Scientist: The target is phospholipase D from Betaproteobacteria, possibly just one domain of it, and the binder is a 63-residue minibinder.

Target sequence: MRSEVAFAPDPAALQLVLKGIGSARQSIHMAAYVFTSKPVALALLDARQRGVEIAVVADRKESTASYSATRFLASKGLAVRLNGRYTILHHKFMIIDQLHVQTGSFNYTAAAASKNAENVLIIWNAADLAARYEAQWQQLWQEAAPLEDGASAAR

Starting design: MLSEEEEEEEFFRRNPIQFRIMLRVYLMFKAAGDEDSPDFKIYFDEEELEEIRKFVKYLRRLQ

Backbone model:
Amino acid sequence: MRSEVAFAPDPAALQLVLKGIGSARQSIHMAAYVFTSKPVALALLDARQRGVEIAVVADRKESTASYSATRFLASKGLAVRLNGRYTILHHKFMIIDQLHVQTGSFNYTAAAASKNAENVLIIWNAADLAARYEAQWQQLWQEAAPLEDGASAAR
Amino acid sequence: MLSEEEEEEEFFRRNPIQFRIMLRVYLMFKAAGDEDSPDFKIYFDEEELEEIRKFVKYLRRLQ
């Protein structure tokens, strides 16, 4: 087990998020509050092209705008759900390959990358920690509804 | 750090993951013939297209 940390607005913060996504070989489960970052959205699509299973659960209220990356990813066929059970789903984390955890304060936005003071932490090779984050992610996923209003008819 | 070009090269050198991903996804859209889609125009507007052109030139100079 080892960790890496980077701090925005230094470009290293976004690069660390992208490094985490780029390392994926099997799966990425993301929980997000605000997700509007083009580089992060493109990285997830790139990973899907490699055969990685991608699923995103995001805050419902923050994800309704047309410029939300959740809409883009859903339109490309990635599994996306919106969770409206909480005042705010305020998580910003990824579980990668059920083994690595990316966390911190970094919303997946351009402002987090270049304007805000943020922290990005990846804990590599932490299966027990990843399992704990996965349990939380699965709860959020089960509570959430698919992003079906903008893409297809009701299930 | 005299020229805009030298600053640009340093930026690409420090952020290679981002630009390699951007290039790969751009090429995916082109291969699929999706250049006219609204999503392509959102994710690859004139600024991103110019960044791609500059990044490609940067990569060729490394050869």

How does the binder sit?

Colleague: Every structure and binding effect here is calculated, with nothing measured. The binder's first helix lies along the target: N15, I17 and Q18 meet the target's Q15, L18, K19 and P39, while I21, R24 and V25 cover its L42, A43 and D46. Further along, binder M28 and F29 reach target L45, Q49, F72 and K76. From the second helix onward, binder D39, I42, Y43, F44 and E48 engage the face running from target K38 to S75.

Scientist: What does Y43F do, in the binder's second helix?

Colleague: It brings a large predicted loss. The tyrosine rests against target K38, A41, L42 and F72, whereas the phenylalanine candidate has no reliable placement. Only the hydroxyl differs, so that group may matter, although the contacts show no hydrogen bond for it.

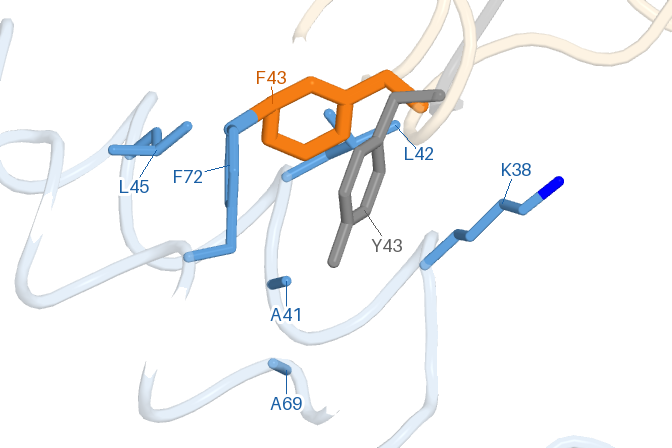
Y43F beside target K38, A41, L42 and F72, with the old side chain gray, the new one orange and target residues blue. Each close-up shows one of several predicted models, with close polar atoms joined by dashes; only those that persist from model to model count as bonds in the text.

Scientist: And F19Y, adding a hydroxyl in the first helix?

Colleague: The predicted loss is large, and the binding arrangement becomes uncertain. Binder F19 has no lasting target contact, so the interface offers no explanation. Perhaps the hydroxyl disturbs the binder's own packing.

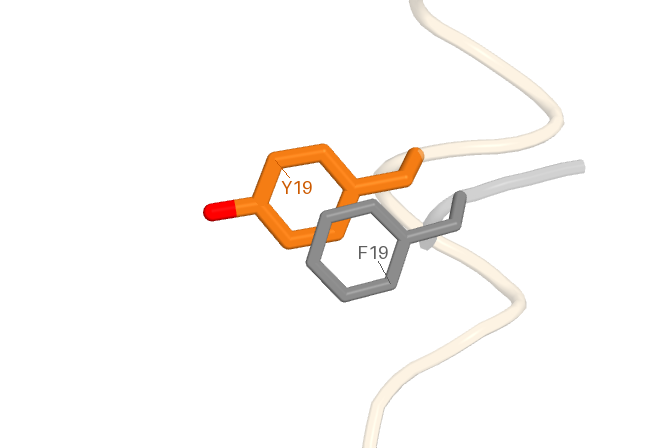
F19Y, with no target residue near enough to draw.

Scientist: What about L27K, in the same helix?

Colleague: This substitution gives a large predicted loss, with no dependable docking. Binder L27 also makes no regular contact with the target. A charge replacing a hydrophobic side chain could unsettle the fold, but that is an inference.

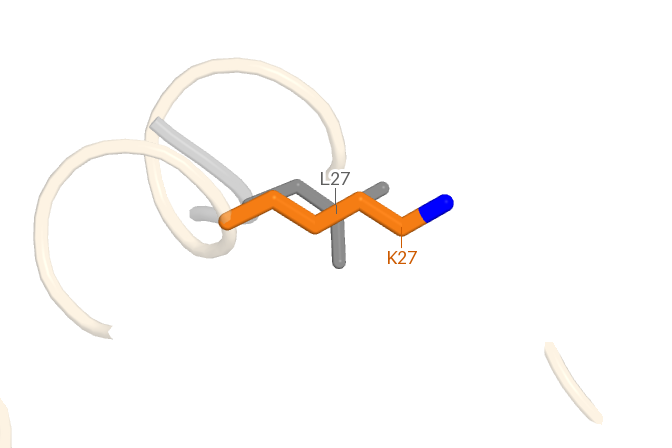
L27K, with no target residue in drawing range.

Scientist: How does L2M fare, in the loop at the binder's start?

Colleague: Predicted binding is essentially unchanged. Neither side chain holds on to the target, and extra packing between binder R24 and target D46 brings no benefit. The starting design remains the best design so far.

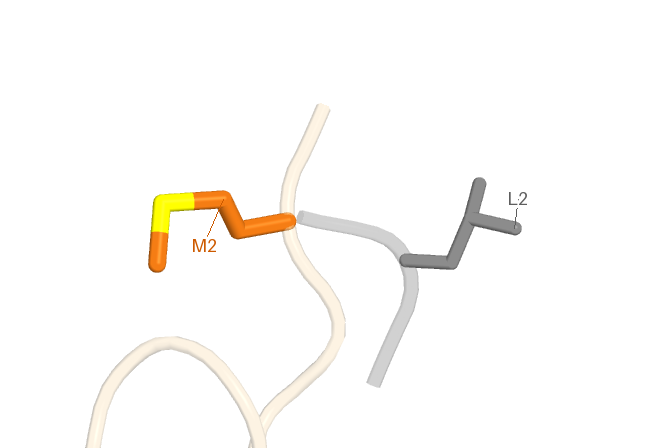
L2M, with no target residue close enough to show.

Scientist: What comes of E48A, in the third helix?

Colleague: A predicted gain, and A48 is carried forward. The glutamate forms a salt bridge with target K38, while alanine has no stable target contact. Binder M28 also leaves target L45, so the contacts don't explain the gain. Possibly alanine's preference for helices outweighs a salt bridge weakened by water.

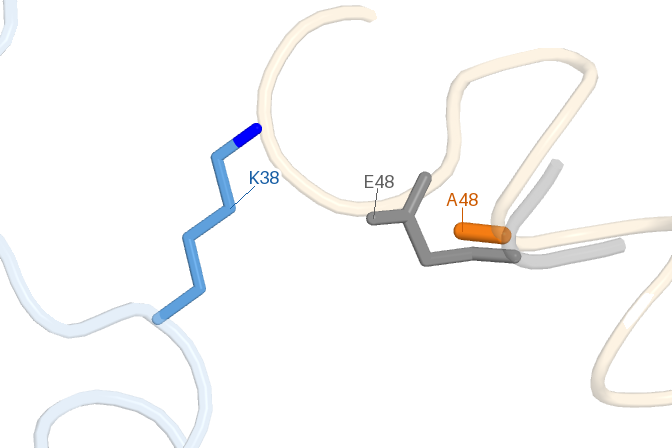
E48A and target K38.

Scientist: With A48 in place, what does M22A do in the first helix?

Colleague: It yields a predicted gain and joins the best design so far. Both side chains merely graze target L42. Nearby, binder I21 picks up target L18, while binder N15 loses its hydrogen bond to target Q15 and binder Q18 loses its packing. A smaller residue may let the helix settle differently, though the evidence is mixed.

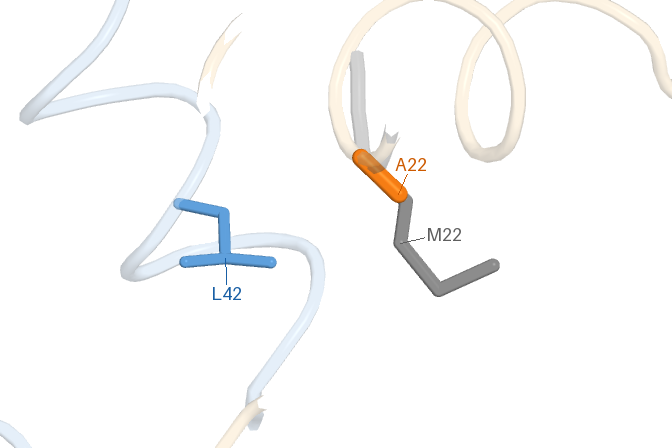
M22A near target L42.

Scientist: And Q18G, a turn earlier on that helix?

Colleague: Here the prediction is a large loss. Binder Q18 hydrogen-bonds to target Q15, and with glycine no convincing complex emerges. Removing the side chain takes away a polar group and probably loosens the helix too.

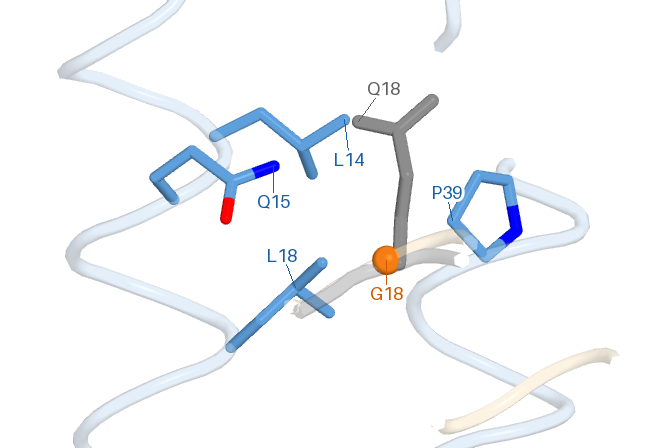
Q18G among target L14, Q15, L18 and P39.

Scientist: How about P16M, also in the first helix?

Colleague: That is a predicted gain, so M16 stays, alongside A22 and A48. Like proline, methionine only brushes target Q15. However, binder R14 now forms a salt bridge with target D10 and packs against P11. Binder Q18's hydrogen bond to target Q15 now involves backbone, and binder N15 stops packing there. Proline constrains the backbone, so replacing it may let this stretch reach the target better.

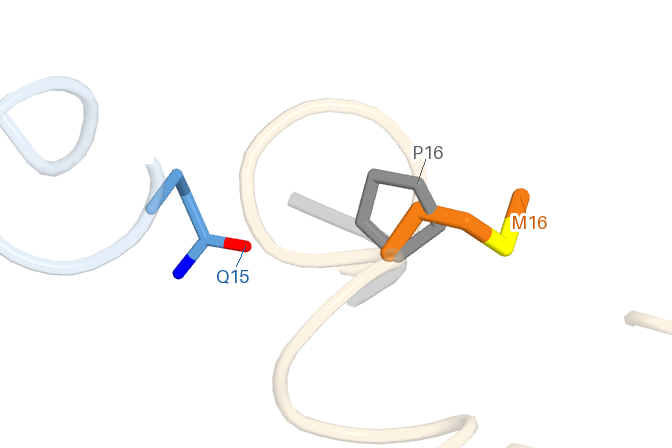
P16M next to target Q15.

Scientist: What happens with Q18T?

Colleague: The prediction holds about level, so glutamine stays. Binder Q18 at this point has its backbone hydrogen bond to target Q15 and again lies against target L18 and P39. Threonine gives up L18 but still touches P39 and hydrogen-bonds to Q15. A smaller, neutral polar residue seems sufficient.

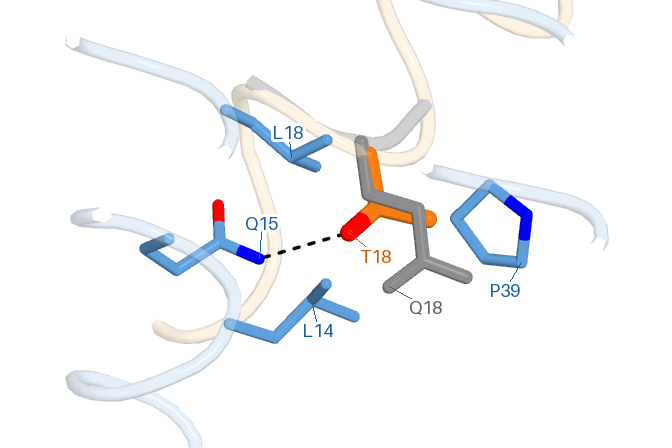
Q18T with target L14, Q15, L18 and P39.

Scientist: And I21M, in the middle of the first helix?

Colleague: The candidate shows a predicted loss. Isoleucine nestles among target L18, L42, A43 and D46; methionine keeps three of these but misses L42. Binder I17 also loses a backbone hydrogen bond to target Q15. The compact, branched side chain probably fills this largely hydrophobic patch better than a flexible one.

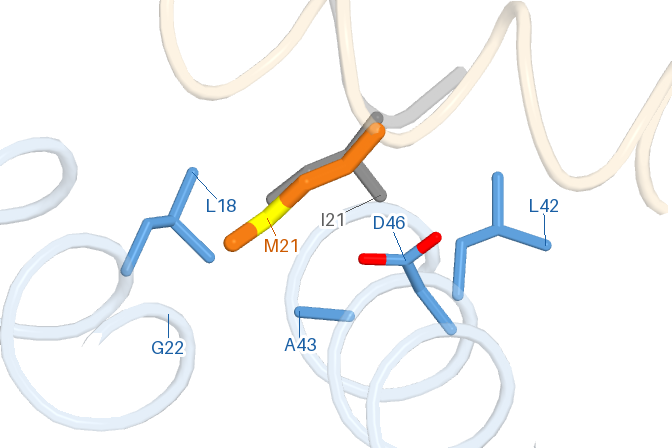
I21M amid target L18, L42, A43 and D46.

Scientist: What is the effect of the binder's R14L?

Colleague: A loss is predicted. Arginine pairs with target D10 and leans on P11, whereas leucine does neither and just skims target Q15. Either missing contact could be responsible, as could placing a hydrophobic group at a polar edge.

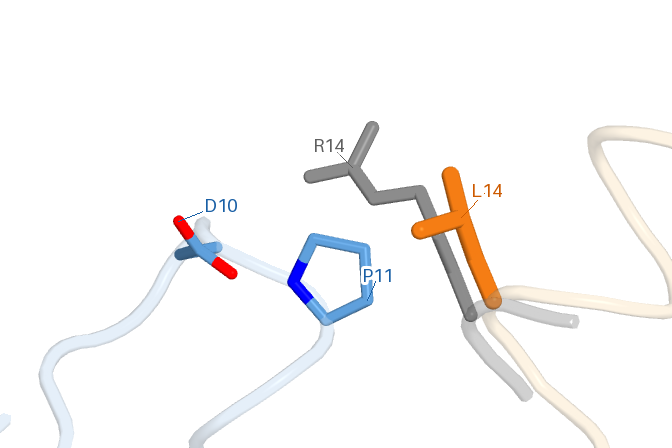
R14L beside target D10 and P11.

Scientist: What about F29L, further along the helix?

Colleague: There is no clear predicted change, and F29 is retained. The ring lies against target F72 and K76, while leucine contacts target L45 instead. Binder M28 also reaches L45, and binder D34 forms a salt bridge with target K76. These new contacts may offset the old ones.

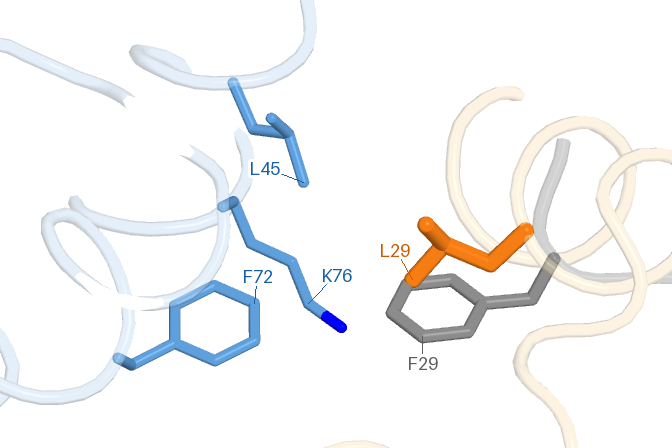
F29L with target L45, F72 and K76.

Scientist: How does Q18L turn out?

Colleague: It causes a large predicted loss. Glutamine's contacts with target Q15, L18 and P39 give way to a complex too uncertain to read. Leucine is similar in size but cannot hydrogen-bond through its side chain, which suggests that bulk alone is insufficient here.

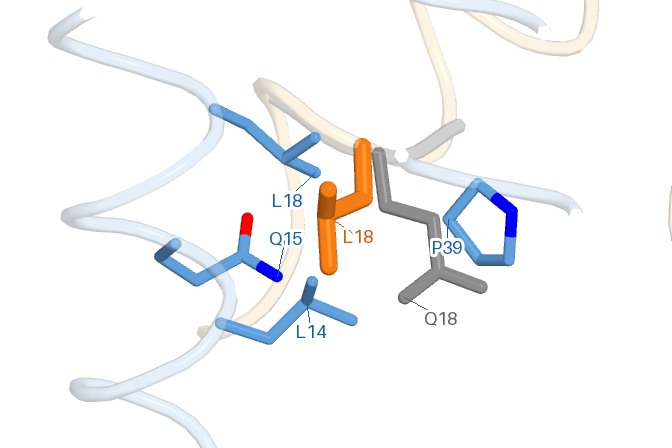
Q18L laid onto the earlier design's pose, near target L14, Q15, L18 and P39.

Scientist: And A22M, restoring the binder's methionine?

Colleague: Predicted binding hardly moves, so A22 stays. Either residue scarcely touches target L42, though with methionine binder I21 drops its contact with target D46. Alanine's earlier advantage doesn't recur with M16 present, so it may depend on context.

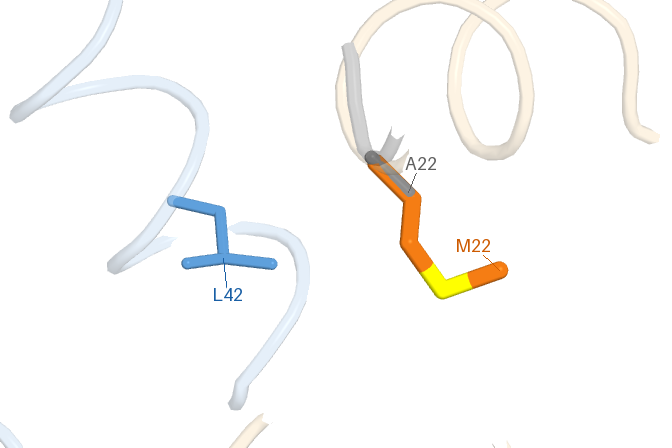
A22M near target L42.

Scientist: What does Q18D give?

Colleague: A large predicted loss. Yet aspartate keeps the backbone hydrogen bond to target Q15 and the packing on target L18 and P39. Binder M28 leaves target D46, but that also happens with Q18T and F29L, so the contacts don't account for it. Partly burying a charge may be costly, which would fit neutral glutamine and threonine both being tolerated.

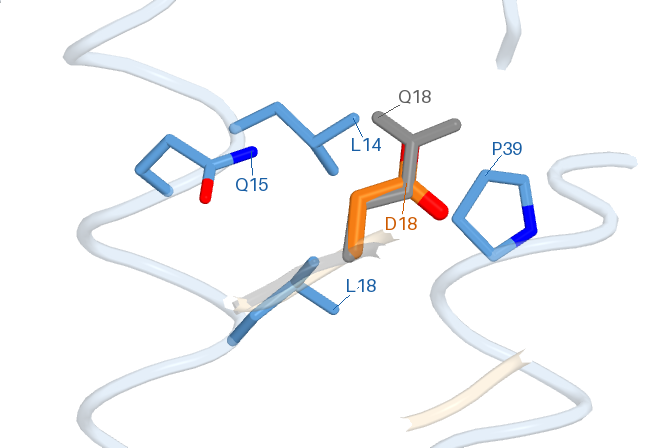
Q18D among target L14, Q15, L18 and P39.

Scientist: And the binder's I21R?

Colleague: The model predicts a large loss. Isoleucine's packing on target L18, L42, A43 and D46 goes, with no trustworthy arrangement replacing it. Despite the nearby acidic D46, a long, charged side chain probably fits poorly where even methionine falls short.

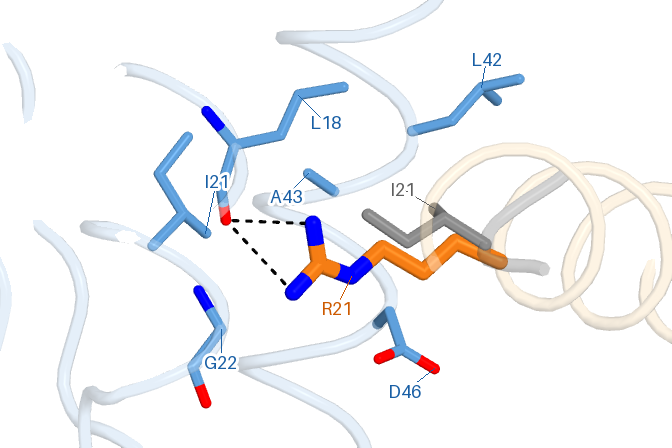
I21R with target L18, L42, A43 and D46.

Scientist: What about reversing a charge with R14E?

Colleague: The result is predicted to be much the same, and R14 remains. Glutamate loses the salt bridge to target D10 but keeps the packing on P11. Set beside leucine, this suggests that reaching P11, or simply being polar, matters more than pairing charges.

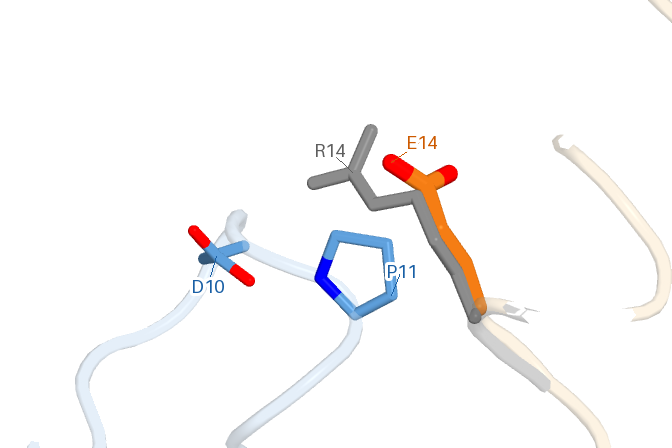
R14E beside target D10 and P11.

Scientist: How does I17Q do, in the first helix?

Colleague: It comes out as a predicted loss. Isoleucine packs against target Q15, L18 and K19, with a backbone hydrogen bond to Q15. Glutamine keeps only L18, adding a hydrogen bond to its backbone, and binder Q18 loses its bond to target Q15. One new polar link apparently can't replace the broader nonpolar packing.

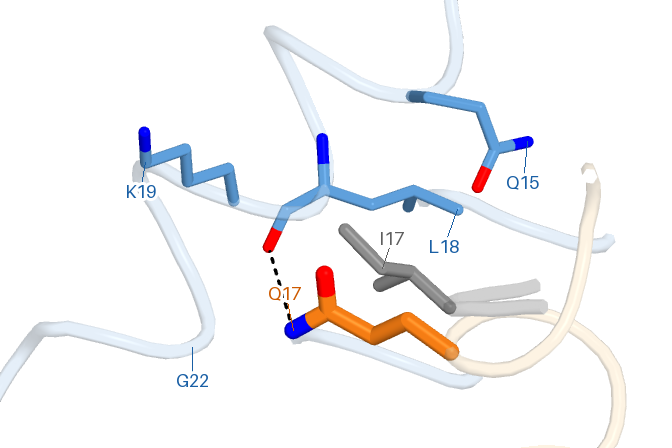
I17Q with target Q15, L18 and K19.

Scientist: And the binder's R24Y?

Colleague: For that substitution the predicted loss is large. Arginine lies against target D46 and forms a salt bridge with it, while the tyrosine candidate finds no credible position. Losing the positive charge is a plausible cause, though the ring's bulk could contribute.

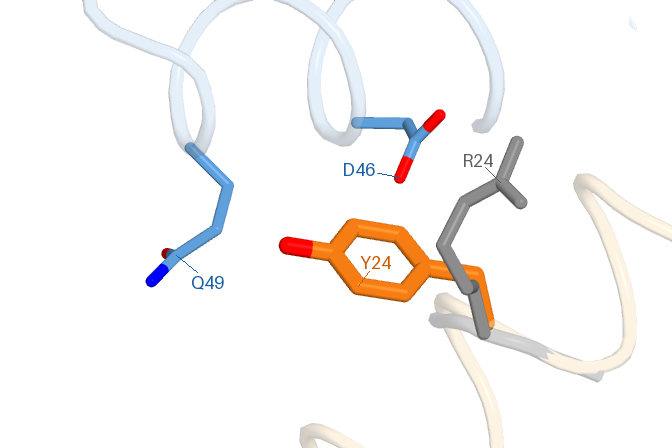
R24Y laid onto the earlier design's pose, near target D46 and Q49.

Scientist: Which design is best overall?

Colleague: The one combining E48A, M22A and P16M, which shows a large predicted gain over the start and a confidently modelled interface. None of the three new side chains makes substantial target contact, so their effects are probably indirect.

Final sequence: MLSEEEEEEEFFRRNMIQFRIALRVYLMFKAAGDEDSPDFKIYFDEEALEEIRKFVKYLRRLQ

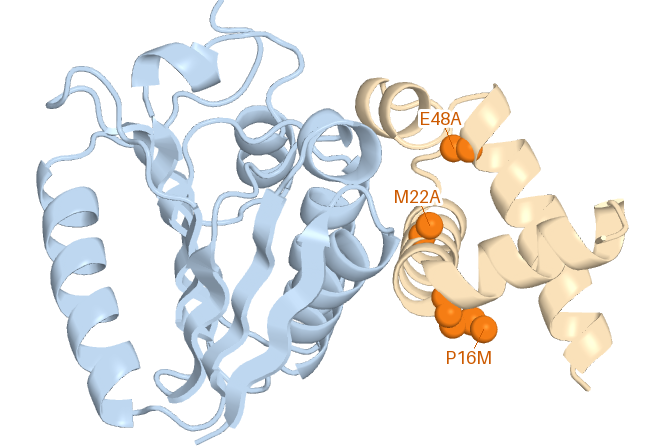
The final complex, with the target pale blue, the binder pale orange and side chains that differ from the start as orange spheres.

Scientist: So what does this target want from a binder?

Colleague: The predictions favor branched hydrophobic side chains at binder positions 17 and 21, covering target L18, K19, L42 and A43. They favor a neutral polar residue at 18 beside target Q15, arginine at 24 against target D46, and tyrosine at 43 against target K38, A41, L42 and F72. Binder V25, M28, D39, I42 and F44 complete that surface, though their alternatives are untested.

Position 14 accepts arginine or glutamate against target P11, and 29 accepts phenylalanine or leucine. The salt bridges to target D10 and K38 appear dispensable. The predictions count against leucine at 14, proline at 16, glutamine at 17, glycine, leucine or aspartate at 18, methionine or arginine at 21, tyrosine at 24 and phenylalanine at 43. Away from the interface, they favor keeping binder F19 and L27 over the more polar replacements tried.